User: Which surface of the target does this binder cover?

Expert: The target is a tetratricopeptide repeat protein from Gammaproteobacteria, possibly a single domain of it. The binder, a nanobody, covers a mostly helical face that mixes charged and hydrophobic side chains. Every structure and binding effect here comes from computation, not experiment.

User: Here are the sequences, numbered sequentially along each chain.

Target: MALIENLEAMLAQGKDSAMLRFGLGSAYFNERRYDEAIPHLRHCLTLDSGYTAAYKLLGRSLQKQGQPEEAYDVLQIGLEKALASGDKQIEREIRTFLKKNEA

Starting binder: QVQLQESGGGLVQAGGSLRLSCAASGRGVLLMTFGWFRQAPGKEREFVAAITPAGRRKNYADSVKGRFTISRDNAKNTVYLQMNSLKPEDTAVYYCAAEDVLSGFAYFDYWGQGTQVTVSS

This is the structural model for those sequences.
Amino acid sequence: MALIENLEAMLAQGKDSAMLRFGLGSAYFNERRYDEAIPHLRHCLTLDSGYTAAYKLLGRSLQKQGQPEEAYDVLQIGLEKALASGDKQIEREIRTFLKKNEA
Amino acid sequence: QVQLQESGGGLVQAGGSLRLSCAASGRGVLLMTFGWFRQAPGKEREFVAAITPAGRRKNYADSVKGRFTISRDNAKNTVYLQMNSLKPEDTAVYYCAAEDVLSGFAYFDYWGQGTQVTVSS
Repeated sequence: MALIENLEAMLAQGKDSAMLRFGLGSAYFNERRYDEAIPHLRHCLTLDSGYTAAYKLLGRSLQKQGQPEEAYDVLQIGLEKALASGDKQIEREIRTFLKKNEA
Repeated sequence: QVQLQESGGGLVQAGGSLRLSCAASGRGVLLMTFGWFRQAPGKEREFVAAITPAGRRKNYADSVKGRFTISRDNAKNTVYLQMNSLKPEDTAVYYCAAEDVLSGFAYFDYWGQGTQVTVSS
């Protein structure tokens, strides 16, 4: 897709950032390309460990890939980050995904 | 750049206890699986224990099950090995190790320098 190609070109130019990695991860996720989303979302979190939206989406991607133990790790850490920052919306979303992971 | 520093080793009598610590620093350490390995004189390095990023899954070598407990404190980026009911055969250099986040399922790529544990009879 044109969006993914543009974001990949920015990455190739050395514009590697947490926001760009999240953008790539989100774009791959929206195309149901979870195996391609996961590495970018992981990289996002190595650049910014407080990027709570990335924990949420990475965990969801791992659930879609049938990796519930890895999803738990990511979602639980993301929950702790959301609680520390007071982000009630992300907290609620992550708790919902954790419940789905247990069912 | 990931750095691992072990501490807490020493000399202890058989039946005693020690707690080892591994201070981890660097990018991505919260998402790493950590492990403890040990190497006794004249032997190959062997697996002791491992713990997943959120700490829910723990794996142990059969030789230490029931006696050793791995744990982690993600607020301090520190991994612990509680060693109880120590035996002379637990004498070894103990190494902290971490899995490379970017490699996915590579072996433990980052290693500390080790801490000596000596258990006297």

The first candidate has arginine in place of Thr52 in CDR2 and tyrosine in place of Leu102 in CDR3. The old residues graze target Asp73 and His43, respectively. Does it bind better?

Expert: Yes, predicted binding goes up, making this the baseline. Arg52 forms a salt bridge with target Asp73, and Tyr102 rests against target Arg42 and Glu70. Both longer side chains reach the surface, so either could be responsible.

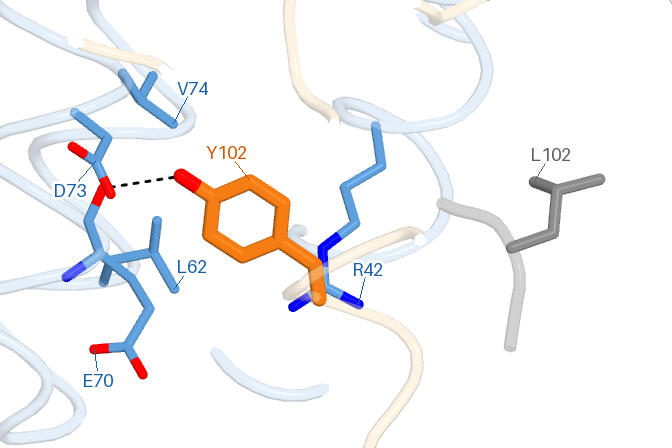
Tyrosine in place of Leu102 near target Arg42 and Glu70, with the old side chain gray, the new one orange and target residues blue. Each close-up shows one of several predicted models, with close polar atoms joined by dashes; only those that persist from model to model count as bonds in the text.

User: Next come serine in place of Ala54, which nestles against target Tyr72, Asp73 and Gln76, and phenylalanine in place of Val101, which has no steady contact. What happens to complex formation?

Expert: It is predicted to be disfavoured, so the baseline stays. Ser54 adds a hydrogen bond to target Asp73 but leaves Tyr72 and Gln76. Phe101 gains contacts, while binder Tyr102 loses target Glu70, perhaps through crowding.

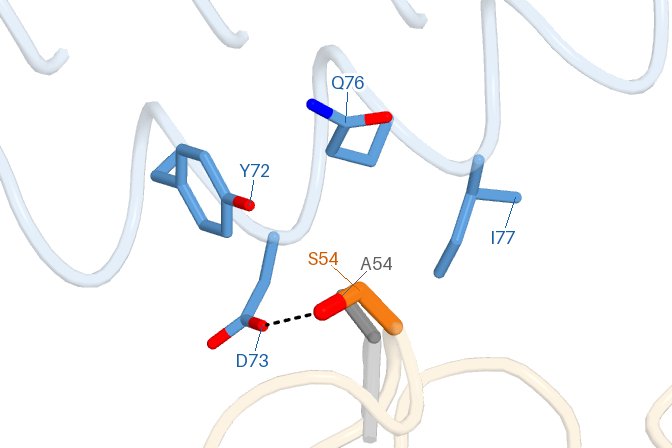
Serine in place of Ala54, with target Tyr72, Asp73 and Gln76.

User: Take proline in place of Arg27, glutamate in place of Leu30 and phenylalanine in place of Tyr102. Arg27 brushes target Thr46 and Leu47, Leu30 lies on Ile77, and Tyr102 on Arg42 and Glu70. Is this a better binder?

Expert: Yes, it is predicted to be better, and all three changes carry forward. Glu30 pairs with target Lys81 and hydrogen-bonds to Ser49, Phe102 adds hydrophobic contact with target Leu62 and Val74, and Pro27 just skims Thr46. Binder Asp100 also bridges to target Arg42. Charge pairing and fuller packing probably share the credit.

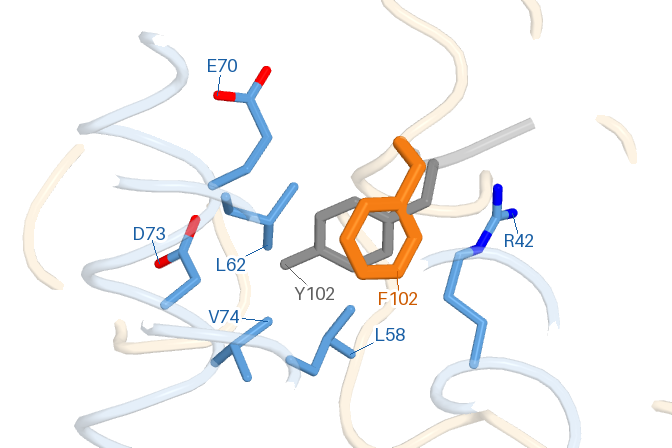
Phenylalanine in place of Tyr102, with target Arg42, Leu62, Glu70 and Val74.

User: What about glycine in place of Pro53 and tyrosine in place of Arg56, which sit against target Asp73 and Tyr72, respectively? Does that bind less well?

Expert: Yes, far less well in the prediction, with no reliable placement on the target. Glycine may loosen a CDR2 loop that proline keeps stiff, though the tyrosine could also matter.

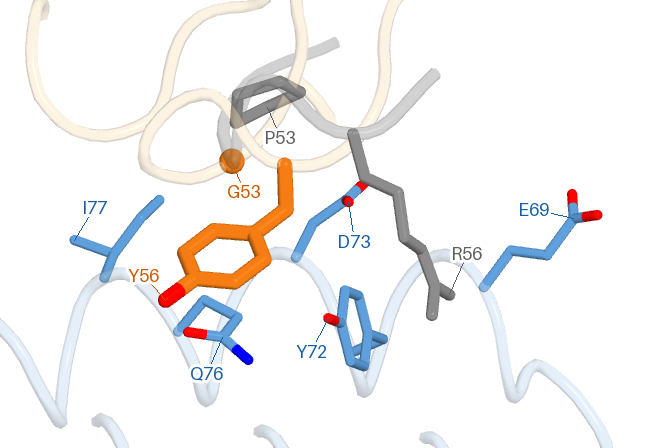
Tyrosine in place of Arg56 and glycine in place of Pro53, with target Tyr72 and Asp73.

User: Say we pair glycine in place of Pro53 with phenylalanine in place of Val101, which now grazes target Glu70 and Asp73. Gain, loss or no real change?

Expert: A large predicted loss, again without a dependable binding arrangement. The shared glycine is suspect, but Phe101 has also appeared in a poorer candidate.

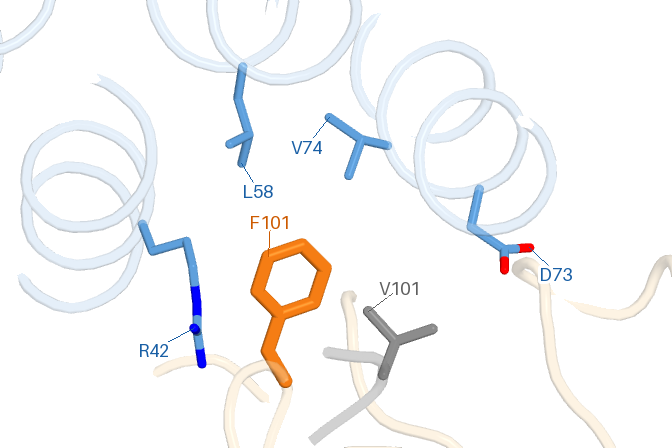
Phenylalanine in place of Val101, overlaid on the earlier pose near target Arg42, Asp73 and Val74.

User: Try phenylalanine in place of Leu31 and tryptophan in place of Pro53. Leu31, in CDR1, touches target Tyr55, Val74 and Ile77, while Pro53 touches Asp73. Does binding improve?

Expert: No, predicted binding is much worse, and the complex is uncertain. These large rings may not fit where the smaller side chains do.

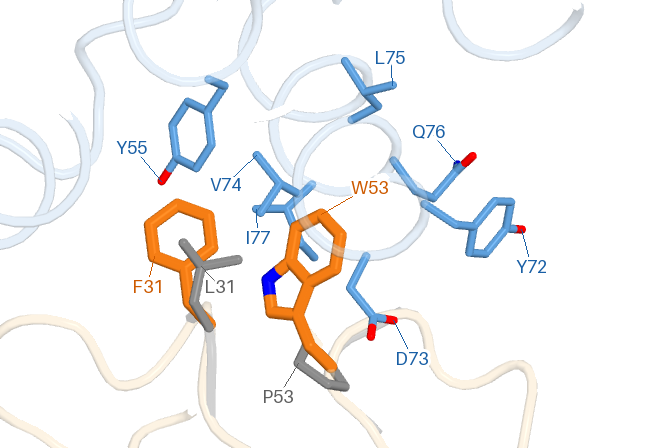
Phenylalanine in place of Leu31 and tryptophan in place of Pro53, overlaid on the earlier pose near target Tyr55, Asp73 and Ile77.

User: Consider isoleucine in place of Gly28, arginine in place of Leu31 and leucine in place of Arg56. Gly28 skims target Thr46, Leu31 covers the hydrophobic patch, and Arg56 lies on Tyr72. How does complex formation fare?

Expert: It is predicted to be strongly disfavoured. Ile28 finds no steady partner, Arg31 leaves the patch to hydrogen-bond with target Thr46, and Leu56 shifts to target Gln76. Binder Ala54 also loses its backbone hydrogen bond to target Asp73. A charge probably suits that patch poorly.

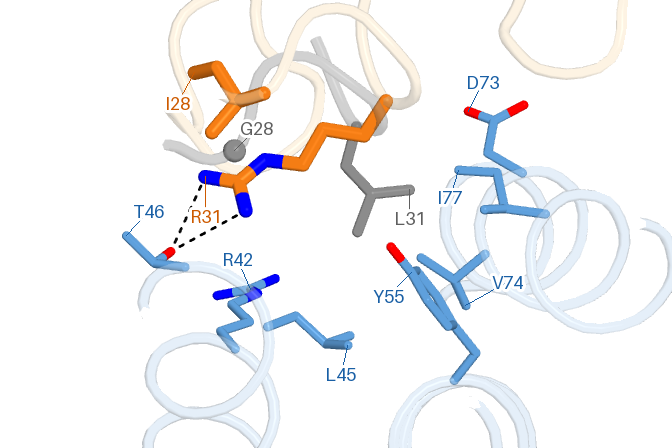
Arginine in place of Leu31 and isoleucine in place of Gly28, with target Thr46, Tyr55 and Ile77.

User: Now take aspartate in place of Glu30, proline in place of Leu31 and glutamate in place of Arg56. Glu30 holds target Ser49 and Lys81, and the other two sit as before. Is it better than the baseline?

Expert: No, it is predicted to be far poorer, with no clear docking position. The shorter CDR1 side chains may fall short of their partners, and Glu56 brings negative charge toward an acidic helix.

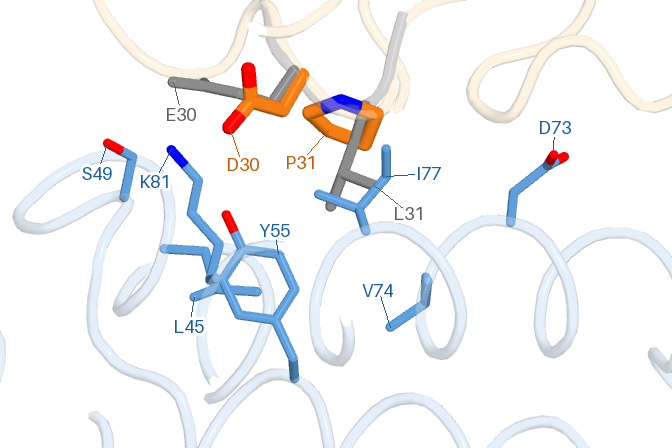
Proline in place of Leu31 and aspartate in place of Glu30, overlaid on the earlier pose near target Tyr55, Ile77 and Lys81.

User: Another candidate has valine in place of Gly28, arginine in place of Ala54 and tyrosine in place of Phe102. Gly28 is beside target Thr46, Ala54 against Tyr72, Asp73 and Gln76, and Phe102 on Arg42, Leu62, Glu70 and Val74. Is binding weaker?

Expert: Yes, it is expected to be much weaker, and no convincing complex emerges. An earlier baseline accommodates Tyr102, so added bulk at 28 or 54 seems the likelier cause.

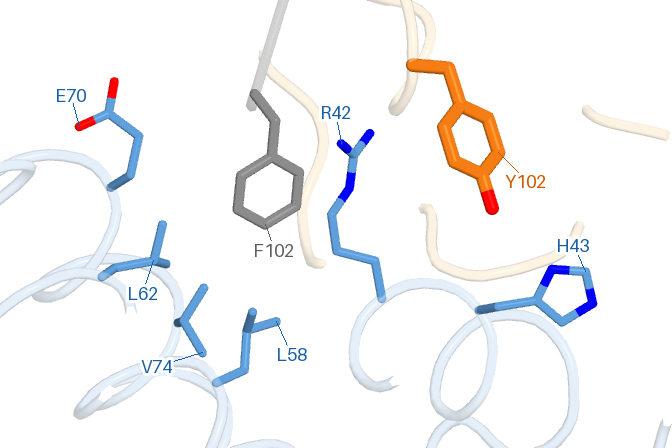
Tyrosine in place of Phe102, overlaid on the earlier pose near target Arg42, Leu62 and Glu70.

User: Suppose we use glutamine in place of Glu30, histidine in place of Arg52 and phenylalanine in place of Arg56. That removes the partners of target Lys81, Asp73 and Tyr72. Gain or loss?

Expert: A large computed loss. Gln30 hydrogen-bonds to target Tyr55 and the Leu45 backbone, His52 hardly reaches Asp73, and Phe56 lies on Tyr72 and Gln76. Both replaced salt bridges vanish and binder Leu31 slips off its patch, which the new contacts apparently cannot offset.

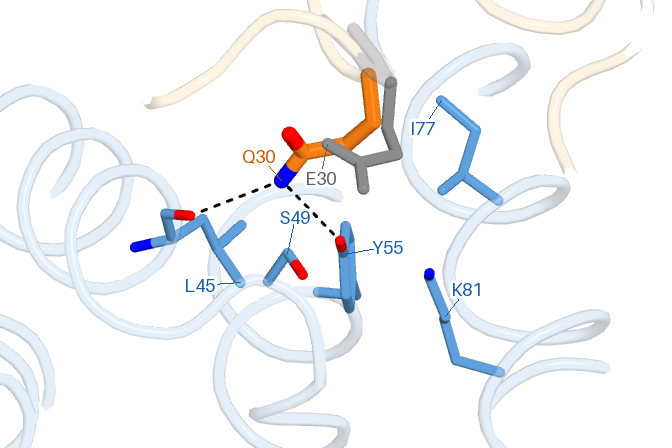
Glutamine in place of Glu30, with target Leu45, Tyr55 and Lys81.

User: Does binding improve with phenylalanine in place of Leu31, on the hydrophobic patch, and tyrosine in place of Arg52, the partner of target Asp73?

Expert: No, predicted binding drops sharply, leaving the placement unresolved. Tyrosine cannot form that salt bridge, and phenylalanine may be too bulky.

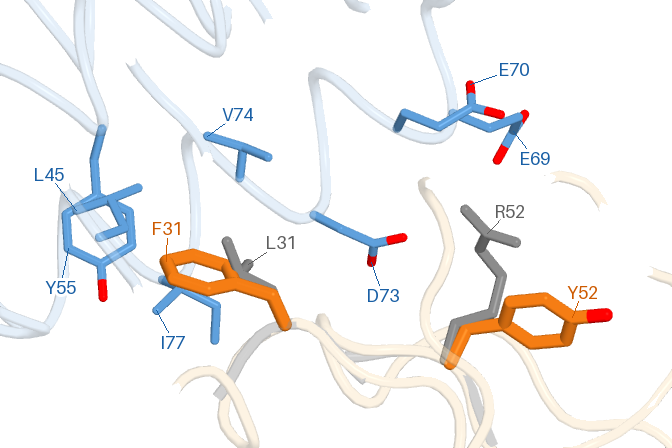
Phenylalanine in place of Leu31 and tyrosine in place of Arg52, overlaid on the earlier pose near target Tyr55, Asp73 and Ile77.

User: Take tyrosine in place of Phe102, which touches target Arg42, Leu62, Glu70 and Val74, plus arginine in place of Phe105, which has no steady partner. What is the effect on complex formation?

Expert: It is predicted to be favoured, and this becomes the baseline. Tyr102 keeps all four contacts and adds a hydrogen bond to the target's Glu70 backbone. Binder Gly28 gains a backbone hydrogen bond to target Arg42, although Glu30 loses target Ser49. The tyrosine hydroxyl plausibly helps. Arg105 makes no lasting contact, but an indirect contribution remains possible.

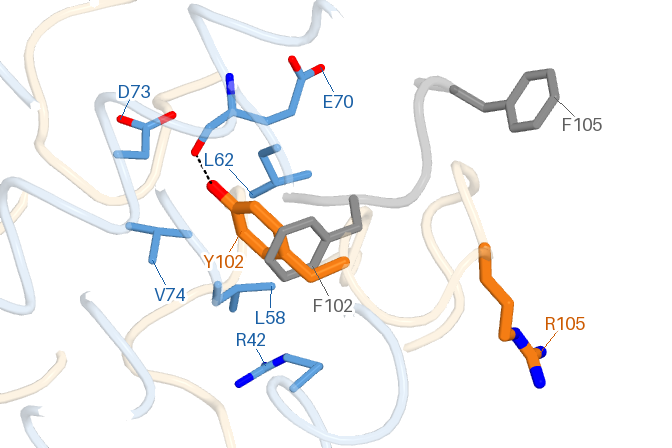
Tyrosine in place of Phe102 and arginine in place of Phe105, with target Arg42, Leu62, Glu70 and Val74.

User: Next are serine in place of Arg52, phenylalanine in place of Val101 and arginine in place of Gly104. Arg52 now bridges target Glu69 and Asp73, Val101 grazes Glu70, and Gly104 has no steady contact. Is this the better binder?

Expert: No, it is modelled as far poorer. Ser52 only brushes target Asp73, and Arg104 finds no partner. Phe101 meets target Arg42, but binder Gly28, Leu31 and Asp100 all release it. Losing salt bridges at both sites probably matters.

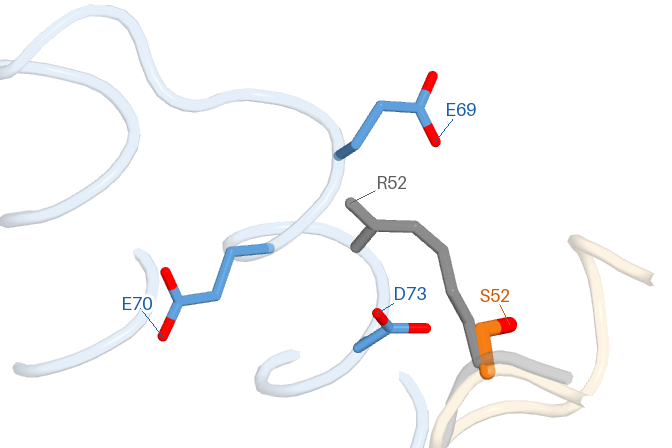
Serine in place of Arg52, with target Glu69, Glu70 and Asp73.

User: How about tyrosine in place of Glu30, now only lightly touching target Ser49, Ile77 and Lys81, and phenylalanine in place of Pro53, on Asp73? Does it bind less well?

Expert: Yes, predicted binding is far weaker, with no trustworthy pose. A ring at 53 may disturb the loop's fit, though Tyr30's part is unknown.

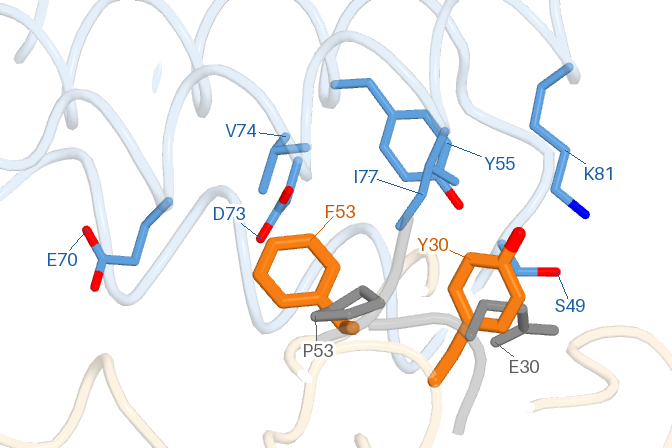
Tyrosine in place of Glu30 and phenylalanine in place of Pro53, with target Asp73, Ile77 and Lys81.

User: Say we put glycine in place of Pro53, serine in place of Ala54 and threonine in place of Arg57. The first two lie against target Asp73, and Arg57 pairs with Glu69. Gain, loss or neither?

Expert: A large predicted loss, and the binder has no well-defined position. Added flexibility and a missing charge pair could both undermine CDR2.

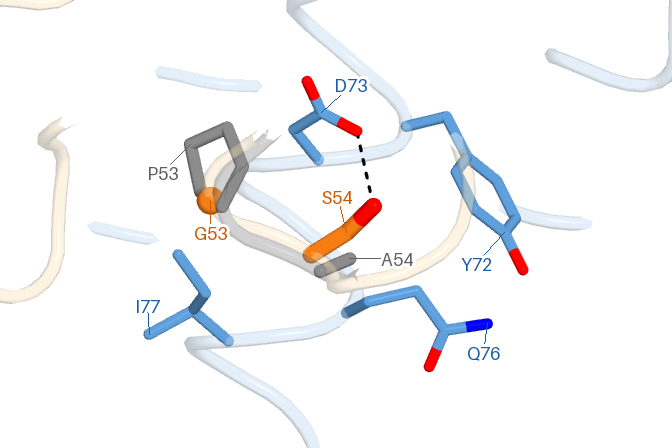
Serine in place of Ala54 and glycine in place of Pro53, with target Tyr72, Asp73 and Gln76.

User: Does binding rise with leucine in place of Arg56, which lies on target Tyr72, and phenylalanine in place of Ser103, which skims Arg42?

Expert: No, computed binding falls steeply. Both new residues keep the old contacts, so those do not explain it. Elsewhere, binder Gly28 and Leu31 lose target Arg42, suggesting a shift in seating.

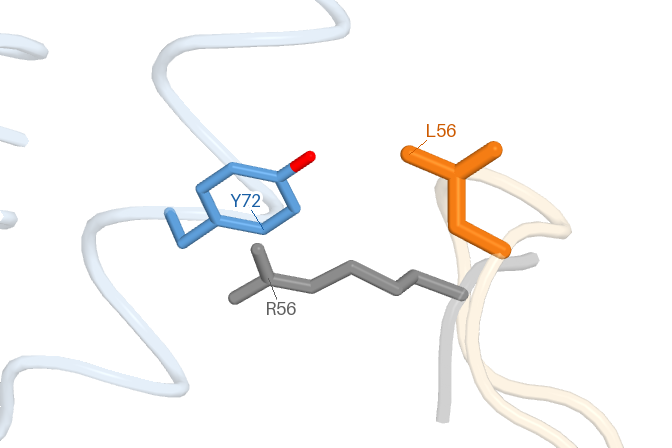
Leucine in place of Arg56, with target Tyr72.

User: Consider histidine in place of Pro53, on target Asp73, and glutamate in place of Tyr102, on Arg42, Leu62, Glu70 and Val74. What happens to complex formation?

Expert: It is predicted to be strongly disfavoured, with no credible docked structure. Glutamate gives up the ring's packing and could repel target Glu70, while histidine may distort CDR2.

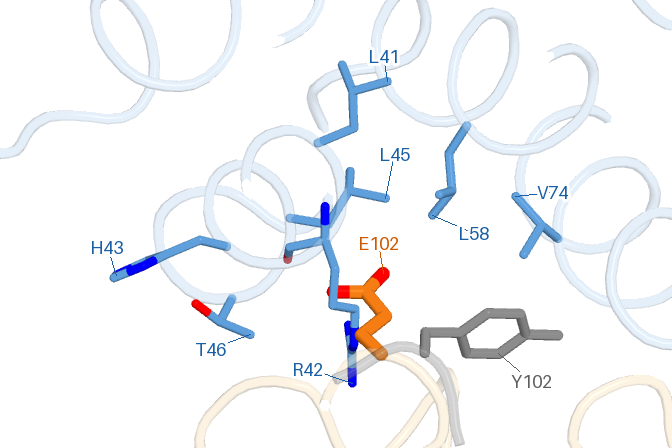
Glutamate in place of Tyr102, overlaid on the earlier pose near target Arg42, Leu58 and Val74.

User: Which design is best overall?

Expert: The current baseline, which differs from the start by Pro27, Glu30, Arg52, Tyr102 and Arg105. It is predicted to bind far better than the start, with a confidently modelled interface.

Final binder: QVQLQESGGGLVQAGGSLRLSCAASGPGVELMTFGWFRQAPGKEREFVAAIRPAGRRKNYADSVKGRFTISRDNAKNTVYLQMNSLKPEDTAVYYCAAEDVYSGRAYFDYWGQGTQVTVSS

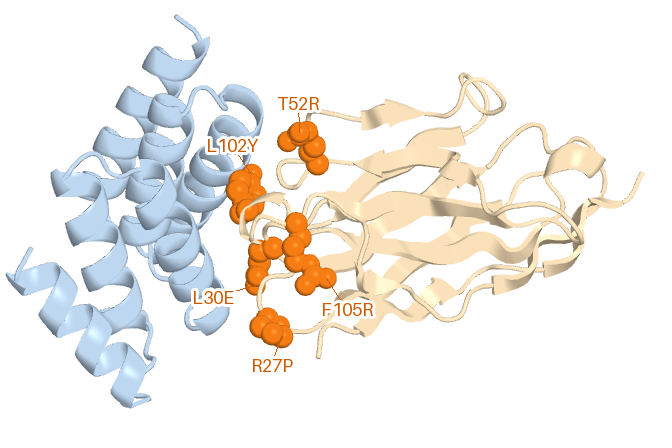
The whole final complex, with the target pale blue, the binder pale orange and side chains that differ from the start as orange spheres.

User: So what does this target want from a binder?

Expert: The predictions favor positive charges at binder positions 52 and 57, facing target Glu69 and Asp73, and aspartate at 100, facing target Arg42. They favor leucine at 31 on target Tyr55, Val74 and Ile77, and an aromatic ring at 102 over target Leu62 and Val74, with tyrosine also bonding to the Glu70 backbone. Compact Gly28, Pro53 and Ala54 appear to allow a close fit, with Arg56 resting on target Tyr72.

They argue against replacing Pro53, removing the charge at 52, or adding bulk at 28, 31, 54 or 101. Every candidate combines changes, so each single-position preference remains an inference.